Reshaping a minibinder against a carboxysome shell protein

The target, a major carboxysome shell protein 1A family protein from Christensenella, or possibly one domain of it: MAKKKETIGTGKARTSAAGQKKMPRVQKKDALGIVECRGITAAIEAADSMVKTANVEVIGSQKIGNALIYTAVIGEVDAVREAVKAGSETAQRLGELYAAHVMTRPDDTIFEIIEIISR

The starting binder, 63 residues long: SRVVREVAELVDEIRRIARDEGRVRRTLGYLKMKLIAGEMSPKEAVVFLRRFLEEVKEANANN

This is the structural model for those sequences.
Amino acid sequence: MAKKKETIGTGKARTSAAGQKKMPRVQKKDALGIVECRGITAAIEAADSMVKTANVEVIGSQKIGNALIYTAVIGEVDAVREAVKAGSETAQRLGELYAAHVMTRPDDTIFEIIEIISR
Amino acid sequence: SRVVREVAELVDEIRRIARDEGRVRRTLGYLKMKLIAGEMSPKEAVVFLRRFLEEVKEANANN
């Protein structure tokens, strides 16, 4: 059973907010990011690159047909942007990048639905 | 909250009656990624799940 949708949402251990002075200290994940690519190797390396490059957490990775694989990450918006940039660059190098998106303020409804679907 | 409850009910019913678990996982994975990519709204997800439930029912009735 894979339920690693964590928890990292506590955010309160993060005290250095030098680049985000206008944002209050928000404890919740503020952004979602995805990288969609073709090829299992490219997807694995892209996910690894994302988590090594920025303070983000993988909330899911799924093959959806035709060897297309989505990897989704969550974290503060700047971290998610960095992660998606790094992951998409890796995916382009090792395979075929199909999509890279950052959703900076996802509706809470989105998170609840994703949780239900992932059970 | 109404949307979330309806999604939960639809997903529960789909999982309860579906005979092809692989198809369900692939379809729910598609839905998940459309939501994350911002290509589908929560209300559109409800419509999608209603249609998928009907497809599952039809598949069961044909076999």
């Amino acid at each position: 059973m894979a339920k690693k949708k964590e928890t990292i949402g506590t955010g309160k251990a993060r005290t250095s907010a030098a680049g985000q002075k206008k944002m209050p200290r928000v404890q919740k994940k503020d952004a979602l990011g995805i990288v969609e690519c073709r090829g299992i190797t490219a997807a694995i390396e892209a996910a690894d690159s994302m988590v090594k490059t920025a303070n983000v957490e993988v909330i899911g990775s799924q093959k959806i047909g035709n060897a297309l694989i989505y990897t989704a990450v969550i974290g503060e918006v700047d971290a998610v942007r960095e992660a998606v940039k790094a992951g998409s660059e890796t995916a382009q190098r090792l395979g075929e990048l199909y999509a890279a998106h950052v959703m900076t303020r996802p509706d809470d409804t989105i998170f609840e639905i994703i949780e239900i679907i992932s059970r | 909250s109404r949307v979330v409850r309806e999604v939960a009910e639809l997903v529960d019913e789909i999982r309860r009656i579906a005979r092809d678990e692989g198809r369900v996982r692939r379809t729910l994975g598609y839905l998940k990624m459309k939501l994350i990519a911002g290509e589908m709204s929560p209300k559109e997800a409800v419509v999608f799940l209603r249609r998928f439930l009907e497809e599952v029912k039809e598949a069961n009735a044909n076999n």

The target site combines a helical stretch from Thr109 to Ser118, the loop residue Arg119, and strands bearing Ile34, Glu36, Tyr70 and His101. The binder meets it mainly with helices 1 and 2. All structures and binding effects here are computed predictions, not measurements.

Each design is made from and compared with the best so far, called the working design. Swapped residues are the binder's, and the residues they contact are the target's.

Problem. Ala37 grazes Ile34 and His101, while Glu39 has no steady target contact. Do Ala37 to Gly and Glu39 to Arg together hurt or help predicted binding?

Solution. They hurt, and the model cannot place the binder reliably. Glycine may loosen helix 2, but either swap could be responsible.

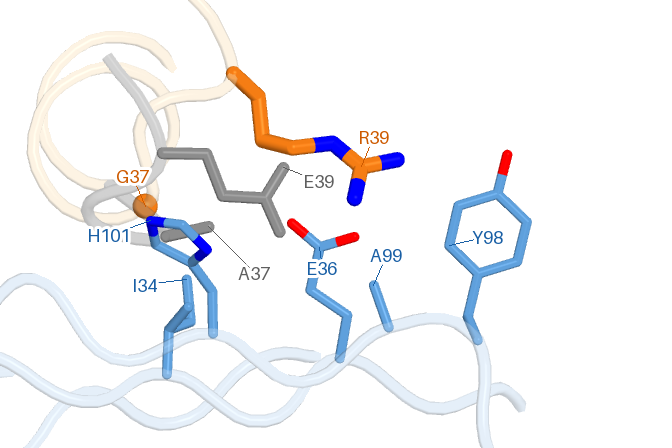
Ala37 to Gly and Glu39 to Arg with target Ile34 and His101; close-ups show old side chains gray, new ones orange and target residues blue. In every panel, a dashed line is a polar contact in that particular model; the description keeps to bonds found in a majority of the models.

Problem. Leu28, in helix 2, packs against Ile117. Classify Leu28 to Phe as affinity-enhancing, affinity-reducing or neutral in the model.

Solution. Predicted neutral, so Leu28 stays. Phenylalanine rests on the same Ile117, suggesting that extra hydrophobic bulk adds little here.

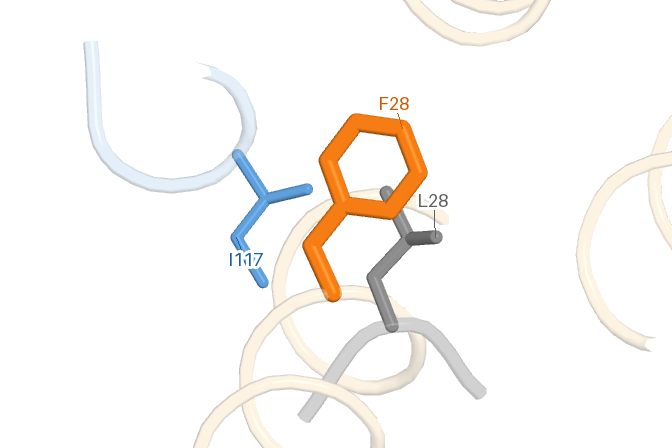
Leu28 to Phe with target Ile117.

Problem. Ala8, in helix 1, lies against Ile116. Is the modelled interaction likely to be reinforced by Ala8 to Pro?

Solution. No, likely undermined, and the binder's position becomes uncertain. Proline lacks the backbone NH a helix needs and probably distorts this one.

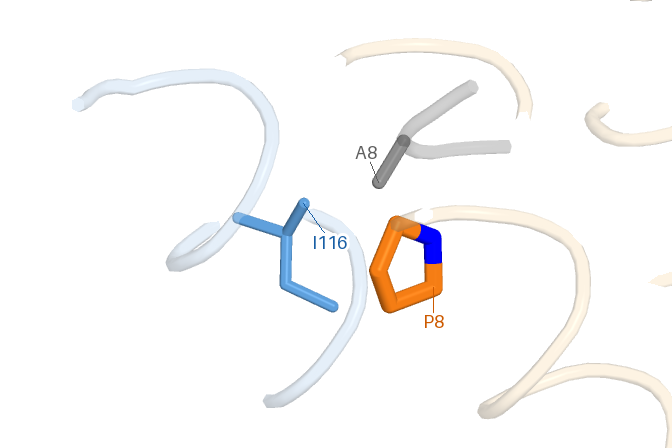
Ala8 to Pro with target Ile116.

Problem. Leu28 touches Ile117, while Lys32 packs against Ile114 and hydrogen-bonds to Ser118. Would adopting Leu28 to Arg and Lys32 to His improve predicted binding?

Solution. Yes, a large improvement, and this becomes the working design. The binder shifts. Arg28 keeps the Ile117 contact and hydrogen-bonds to the Arg119 backbone. His32 bonds to Glu36 and Ser118 and packs against Ile64 and Tyr70. These added contacts plausibly help, though this design alone cannot divide the credit.

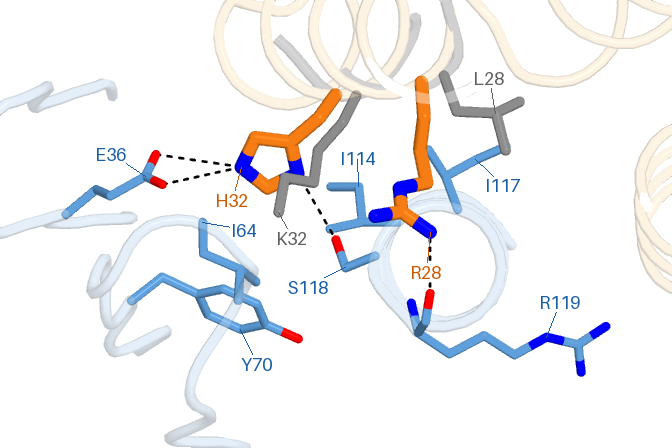
Leu28 to Arg and Lys32 to His with target Glu36, Tyr70, Ile117, Ser118 and Arg119.

Problem. Arg28 engages Ile117 and the Arg119 backbone. Say whether Arg28 to Leu, with His32 retained, hurts or helps predicted binding.

Solution. It hurts greatly, so Arg28 stays. Leucine only brushes Ile117, and His32 loses its bond to Glu36. Arginine probably suits this spot because its long stem packs while its tip donates a hydrogen bond, which neither leucine nor phenylalanine can offer.

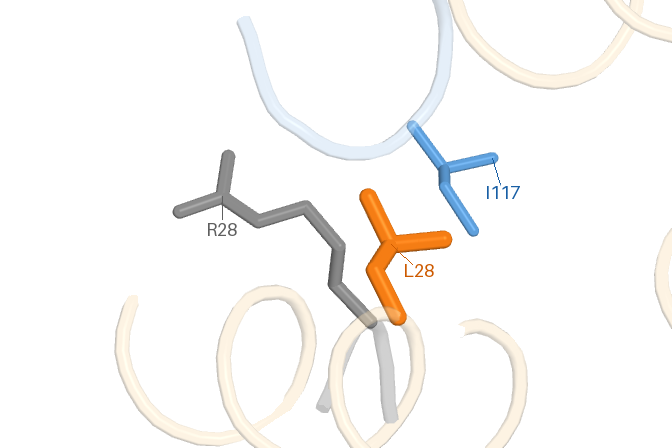
Arg28 to Leu with target Ile117.

Problem. In helix 2, Leu31 contacts Ile117, and Ile36 contacts Ile34, His101 and Ile114. How does the model classify the effect of Leu31 to Phe with Ile36 to Ala?

Solution. Strongly affinity-reducing in prediction, with no dependable pose. Alanine may leave a hydrophobic cavity, or phenylalanine may crowd its neighbours.

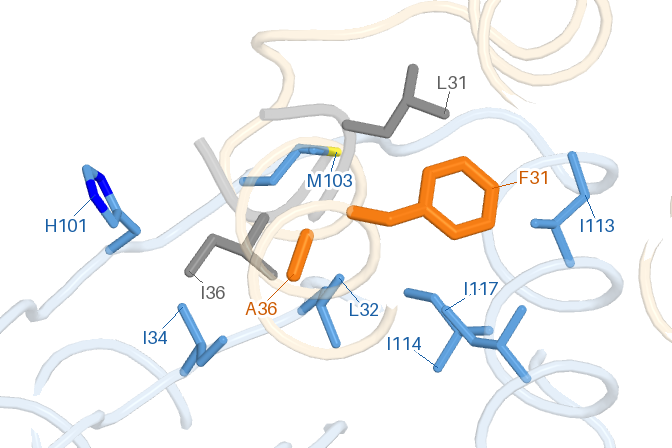
Leu31 to Phe and Ile36 to Ala with target Ile34, His101, Ile114 and Ile117.

Problem. His32 bonds to Glu36 and Ser118 and touches Ile64 and Tyr70. Is His32 to Met likely to reinforce the modelled interaction?

Solution. Yes, likely reinforced, and Met32 joins the working design. It gives up the hydrogen bonds and packs against Tyr70, Ile117 and Ser118. A flexible nonpolar chain may fit better between the target's strands and helix.

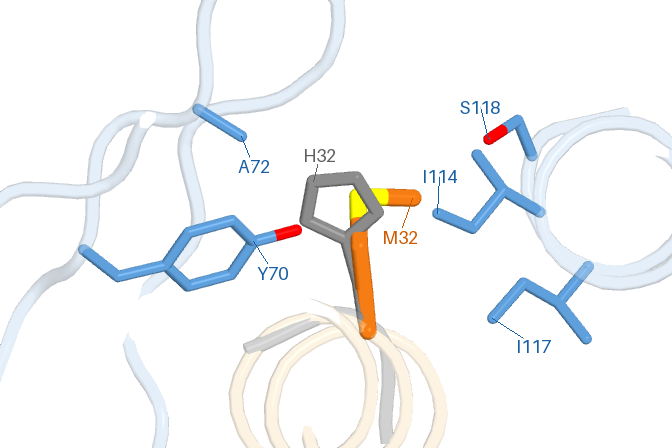
His32 to Met with target Tyr70, Ile117 and Ser118.

Problem. Arg15, in helix 1, hydrogen-bonds to the backbone of Ile116, Ile117 and Arg119. Gly29 skims Gln62, Ile64 and Tyr70. Would Arg15 to Lys with Gly29 to Leu improve predicted binding?

Solution. No, a large setback. Lys15 loses those bonds and hardly reaches Arg119, while Leu29 packs against Ile64 and Tyr70. Lysine may be a poor substitute for arginine's broad hydrogen-bonding tip, or leucine may obstruct a close approach.

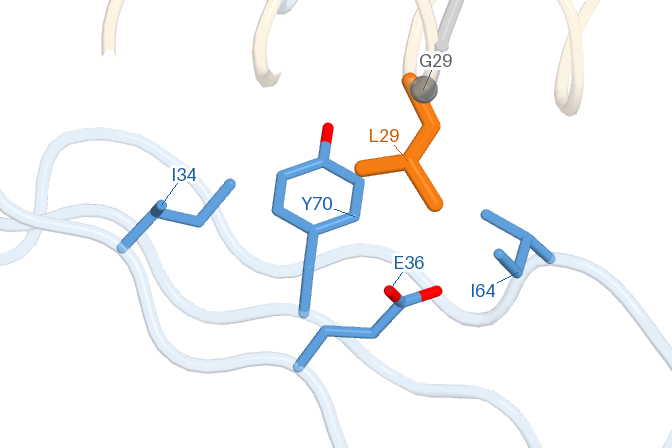
Gly29 to Leu with target Ile64 and Tyr70.

Problem. Leu35 lightly touches Met103, Ile110, Ile113 and Ile117, and Ala37 rests on His101. Do Leu35 to Phe and Ala37 to Gly hurt or help predicted binding?

Solution. They hurt greatly. Phe35 packs against Ile110, Ile113 and Ile114, while Gly37 keeps only slight contact with His101. Lost packing or helix stability at 37 could contribute, as could the ring's bulk.

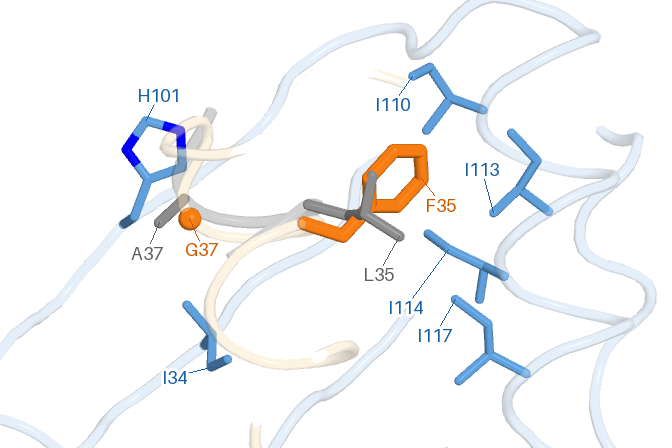
Leu35 to Phe and Ala37 to Gly with target His101, Ile110, Ile113 and Ile114.

Problem. Arg25 grazes Gln62, and Leu35 sits loosely by the target's helix. Classify the predicted effect of Arg25 to Val with Leu35 to Phe.

Solution. Affinity-reducing in the model. Val25 brushes Gln62 and Lys63. Phe35 packs against Ile110, Ile113 and Ile117, but binder Ile36 loses Ile114. Both Phe35 designs fall behind, hinting that the ring fits poorly, though it is never tested alone.

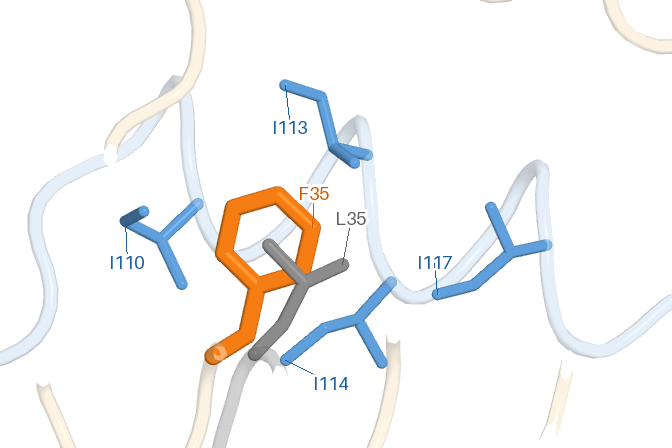
Leu35 to Phe with target Ile110, Ile113 and Ile117.

Problem. Met33 contacts Ile34, and Ala37 contacts His101. Are Met33 to Arg and Ala37 to Asp likely to reinforce the modelled interaction?

Solution. No, likely undermined severely. Arg33 finds no steady partner, Asp37 scarcely touches His101, and binder Ile36 loses target Leu32 and Ile114. Charges probably suit this largely nonpolar patch poorly.

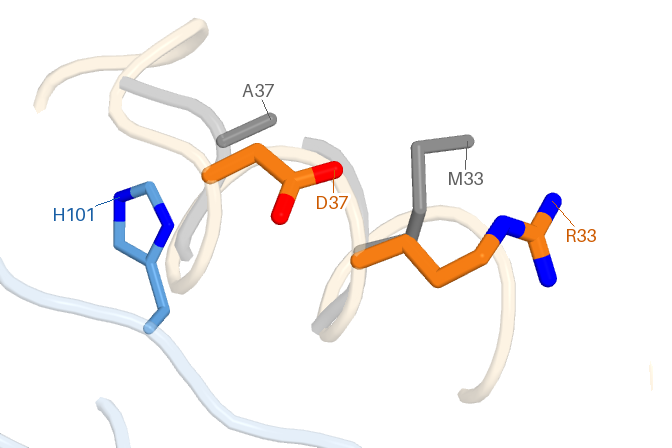
Met33 to Arg and Ala37 to Asp with target His101.

Problem. Ile36 nestles against target Leu32, Ile34 and Ile114. Would Ile36 to Lys improve predicted binding?

Solution. No, a large setback. Lysine forms a salt bridge with Glu36 and touches His101 and Ile114, but loses Leu32 and Ile34. The bridge apparently cannot repay the lost hydrophobic packing and the cost of partly burying a charge.

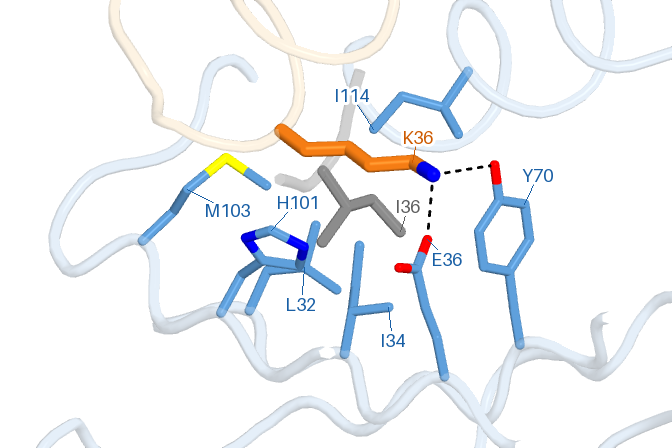
Ile36 to Lys with target Leu32, Ile34, Glu36, His101 and Ile114.

Problem. Arg15 bonds to the backbone at the end of the target's helix, and Leu31 touches Ile117. Do Arg15 to Asn and Leu31 to Phe hurt or help predicted binding?

Solution. They hurt greatly. Phe31 reaches Ile113 as well as Ile117, but Asn15 has no lasting contact, probably being too short. The lost bonds are a plausible cause, although Phe31 also appears in an earlier weakened design.

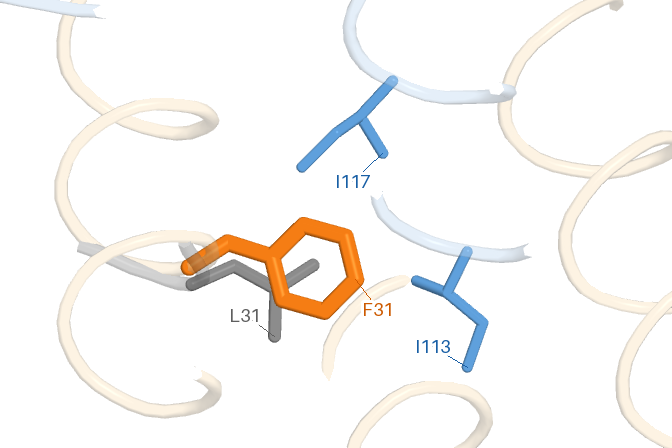
Leu31 to Phe with target Ile113 and Ile117.

Problem. Arg26, in helix 2, skims Lys63 and Ile64, and Ala37 rests on His101. Classify the predicted effect of Arg26 to Asp with Ala37 to Leu.

Solution. Affinity-enhancing in the model, and both swaps enter the working design. Leu37 packs against Ile34 and Ala99, while Asp26 brushes Gln62 and Lys63. Binder Arg25 and Gly29 gain backbone hydrogen bonds with Gln62 and Tyr70, respectively. Leucine may cover nonpolar surface beyond alanine's reach, and aspartate may ease repulsion near Lys63; their shares are unresolved.

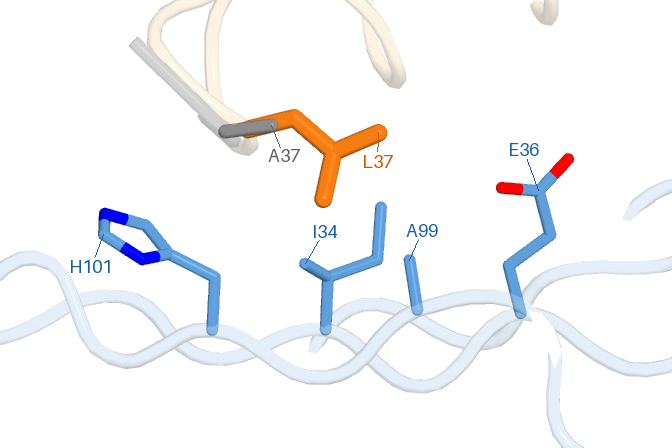
Ala37 to Leu with target Ile34, Ala99 and His101.

Problem. Asp12 forms a salt bridge with Arg119, and Gly38, in a loop, grazes Met103. Are Asp12 to Trp and Gly38 to Val likely to reinforce the modelled interaction?

Solution. No, likely undermined severely, and no trustworthy pose emerges. Tryptophan cannot make the salt bridge, and valine may strain a turn suited to glycine.

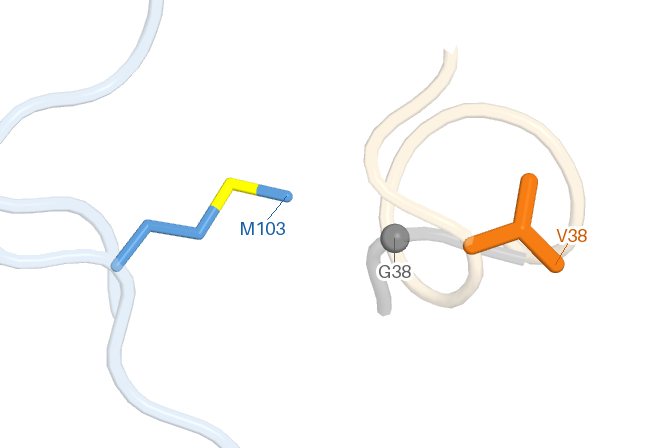
Gly38 to Val with target Met103.

Problem. In helix 1, Val3 brushes Ile113, and Val4 packs against Thr109 and Glu112. Would Val3 to Ile with Val4 to Leu improve predicted binding?

Solution. No, a lateral change, and the valines stay. Leu4 keeps the same partners, and Ile3 only skims Thr109 and Ile113. This edge seems to tolerate extra bulk without rewarding it.

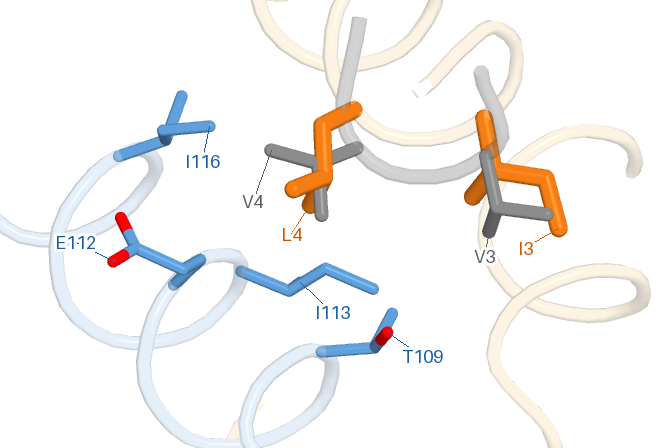
Val3 to Ile and Val4 to Leu with target Thr109, Glu112 and Ile113.

Problem. Asp26 lightly touches Gln62 and Lys63, and Tyr30 grazes Ile64. Do Asp26 to Asn and Tyr30 to Glu hurt or help predicted binding?

Solution. They hurt greatly. The new residues keep the same faint contacts, which do not explain the drop. Binder Gly29 and Met33 both lose their interactions with Tyr70, suggesting that helix 2 sits less well.

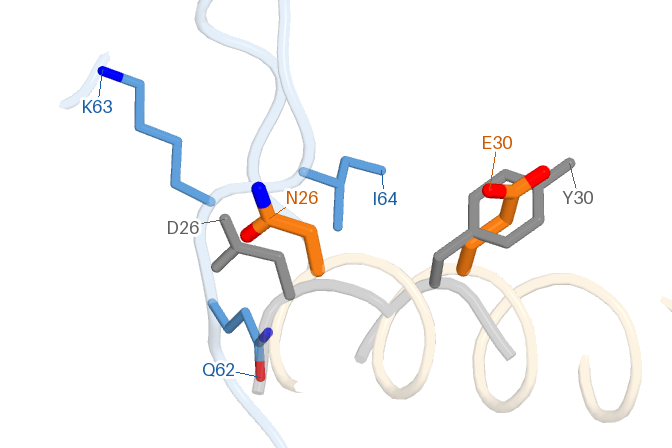
Asp26 to Asn and Tyr30 to Glu with target Gln62, Lys63 and Ile64.

Problem. Arg25 makes a backbone hydrogen bond with Gln62, and Met32 lies against Tyr70. Classify the predicted effect of Arg25 to Glu with Met32 to Lys.

Solution. Strongly affinity-reducing in prediction, with the binder's placement uncertain. Restoring lysine may put a charge where methionine fits better, though Glu25 could also contribute.

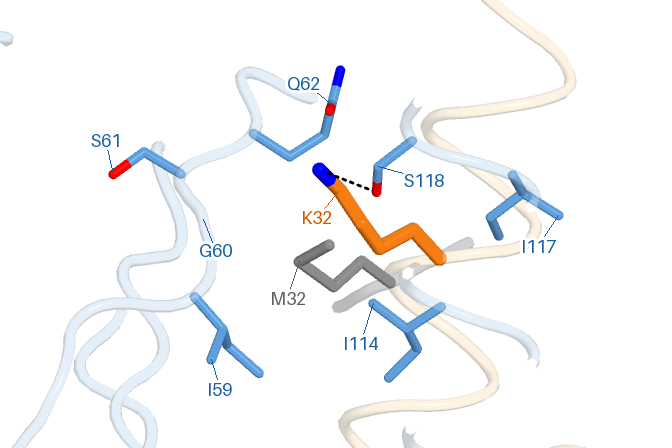
Met32 to Lys with target Gln62, Ile114, Ile117 and Ser118.

The best design overall carries Arg26 to Asp, Leu28 to Arg, Lys32 to Met and Ala37 to Leu. It is predicted to bind far better than the start, with a confidently modelled interface.

Its sequence: SRVVREVAELVDEIRRIARDEGRVRDTRGYLMMKLILGEMSPKEAVVFLRRFLEEVKEANANN

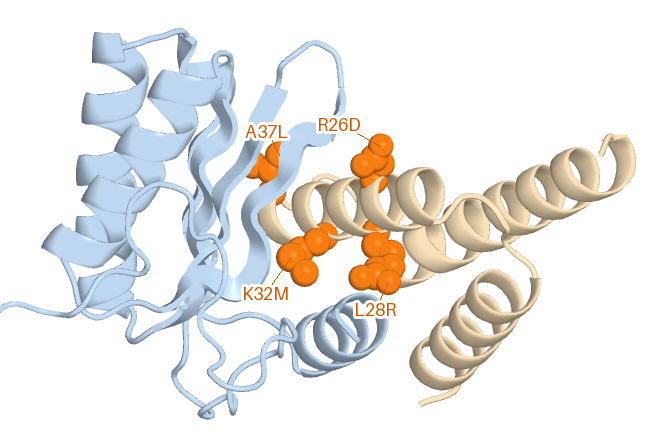
The final complex, with the target pale blue, the binder pale orange and side chains that differ from the start as orange spheres.

Against this target, the predictions favor a hydrophobic centre with polar anchors at its rim. Binder Val7, Ala8, Val11, Leu31, Leu35 and Pro42 cover the target's isoleucine-rich helix. Binder Met32, Met33, Ile36 and Leu37 supply nonpolar side chains to the strands around target Ile34 and Tyr70. At the rim, binder Arg28 and Arg15 hydrogen-bond to the target's terminal backbone, and Asp12 pairs with target Arg119. Single swaps support Arg28, Met32 and Ile36 most directly; the evidence for Arg15, Asp12, Asp26 and Leu37 comes from paired swaps.

The predictions argue against proline at binder position 8 and lysine at 36, even with its salt bridge. More tentatively, they favor keeping glycine at 29 and 38 and avoiding phenylalanine at 31 or 35, glycine at 37, and charges at 32, 33 or 37.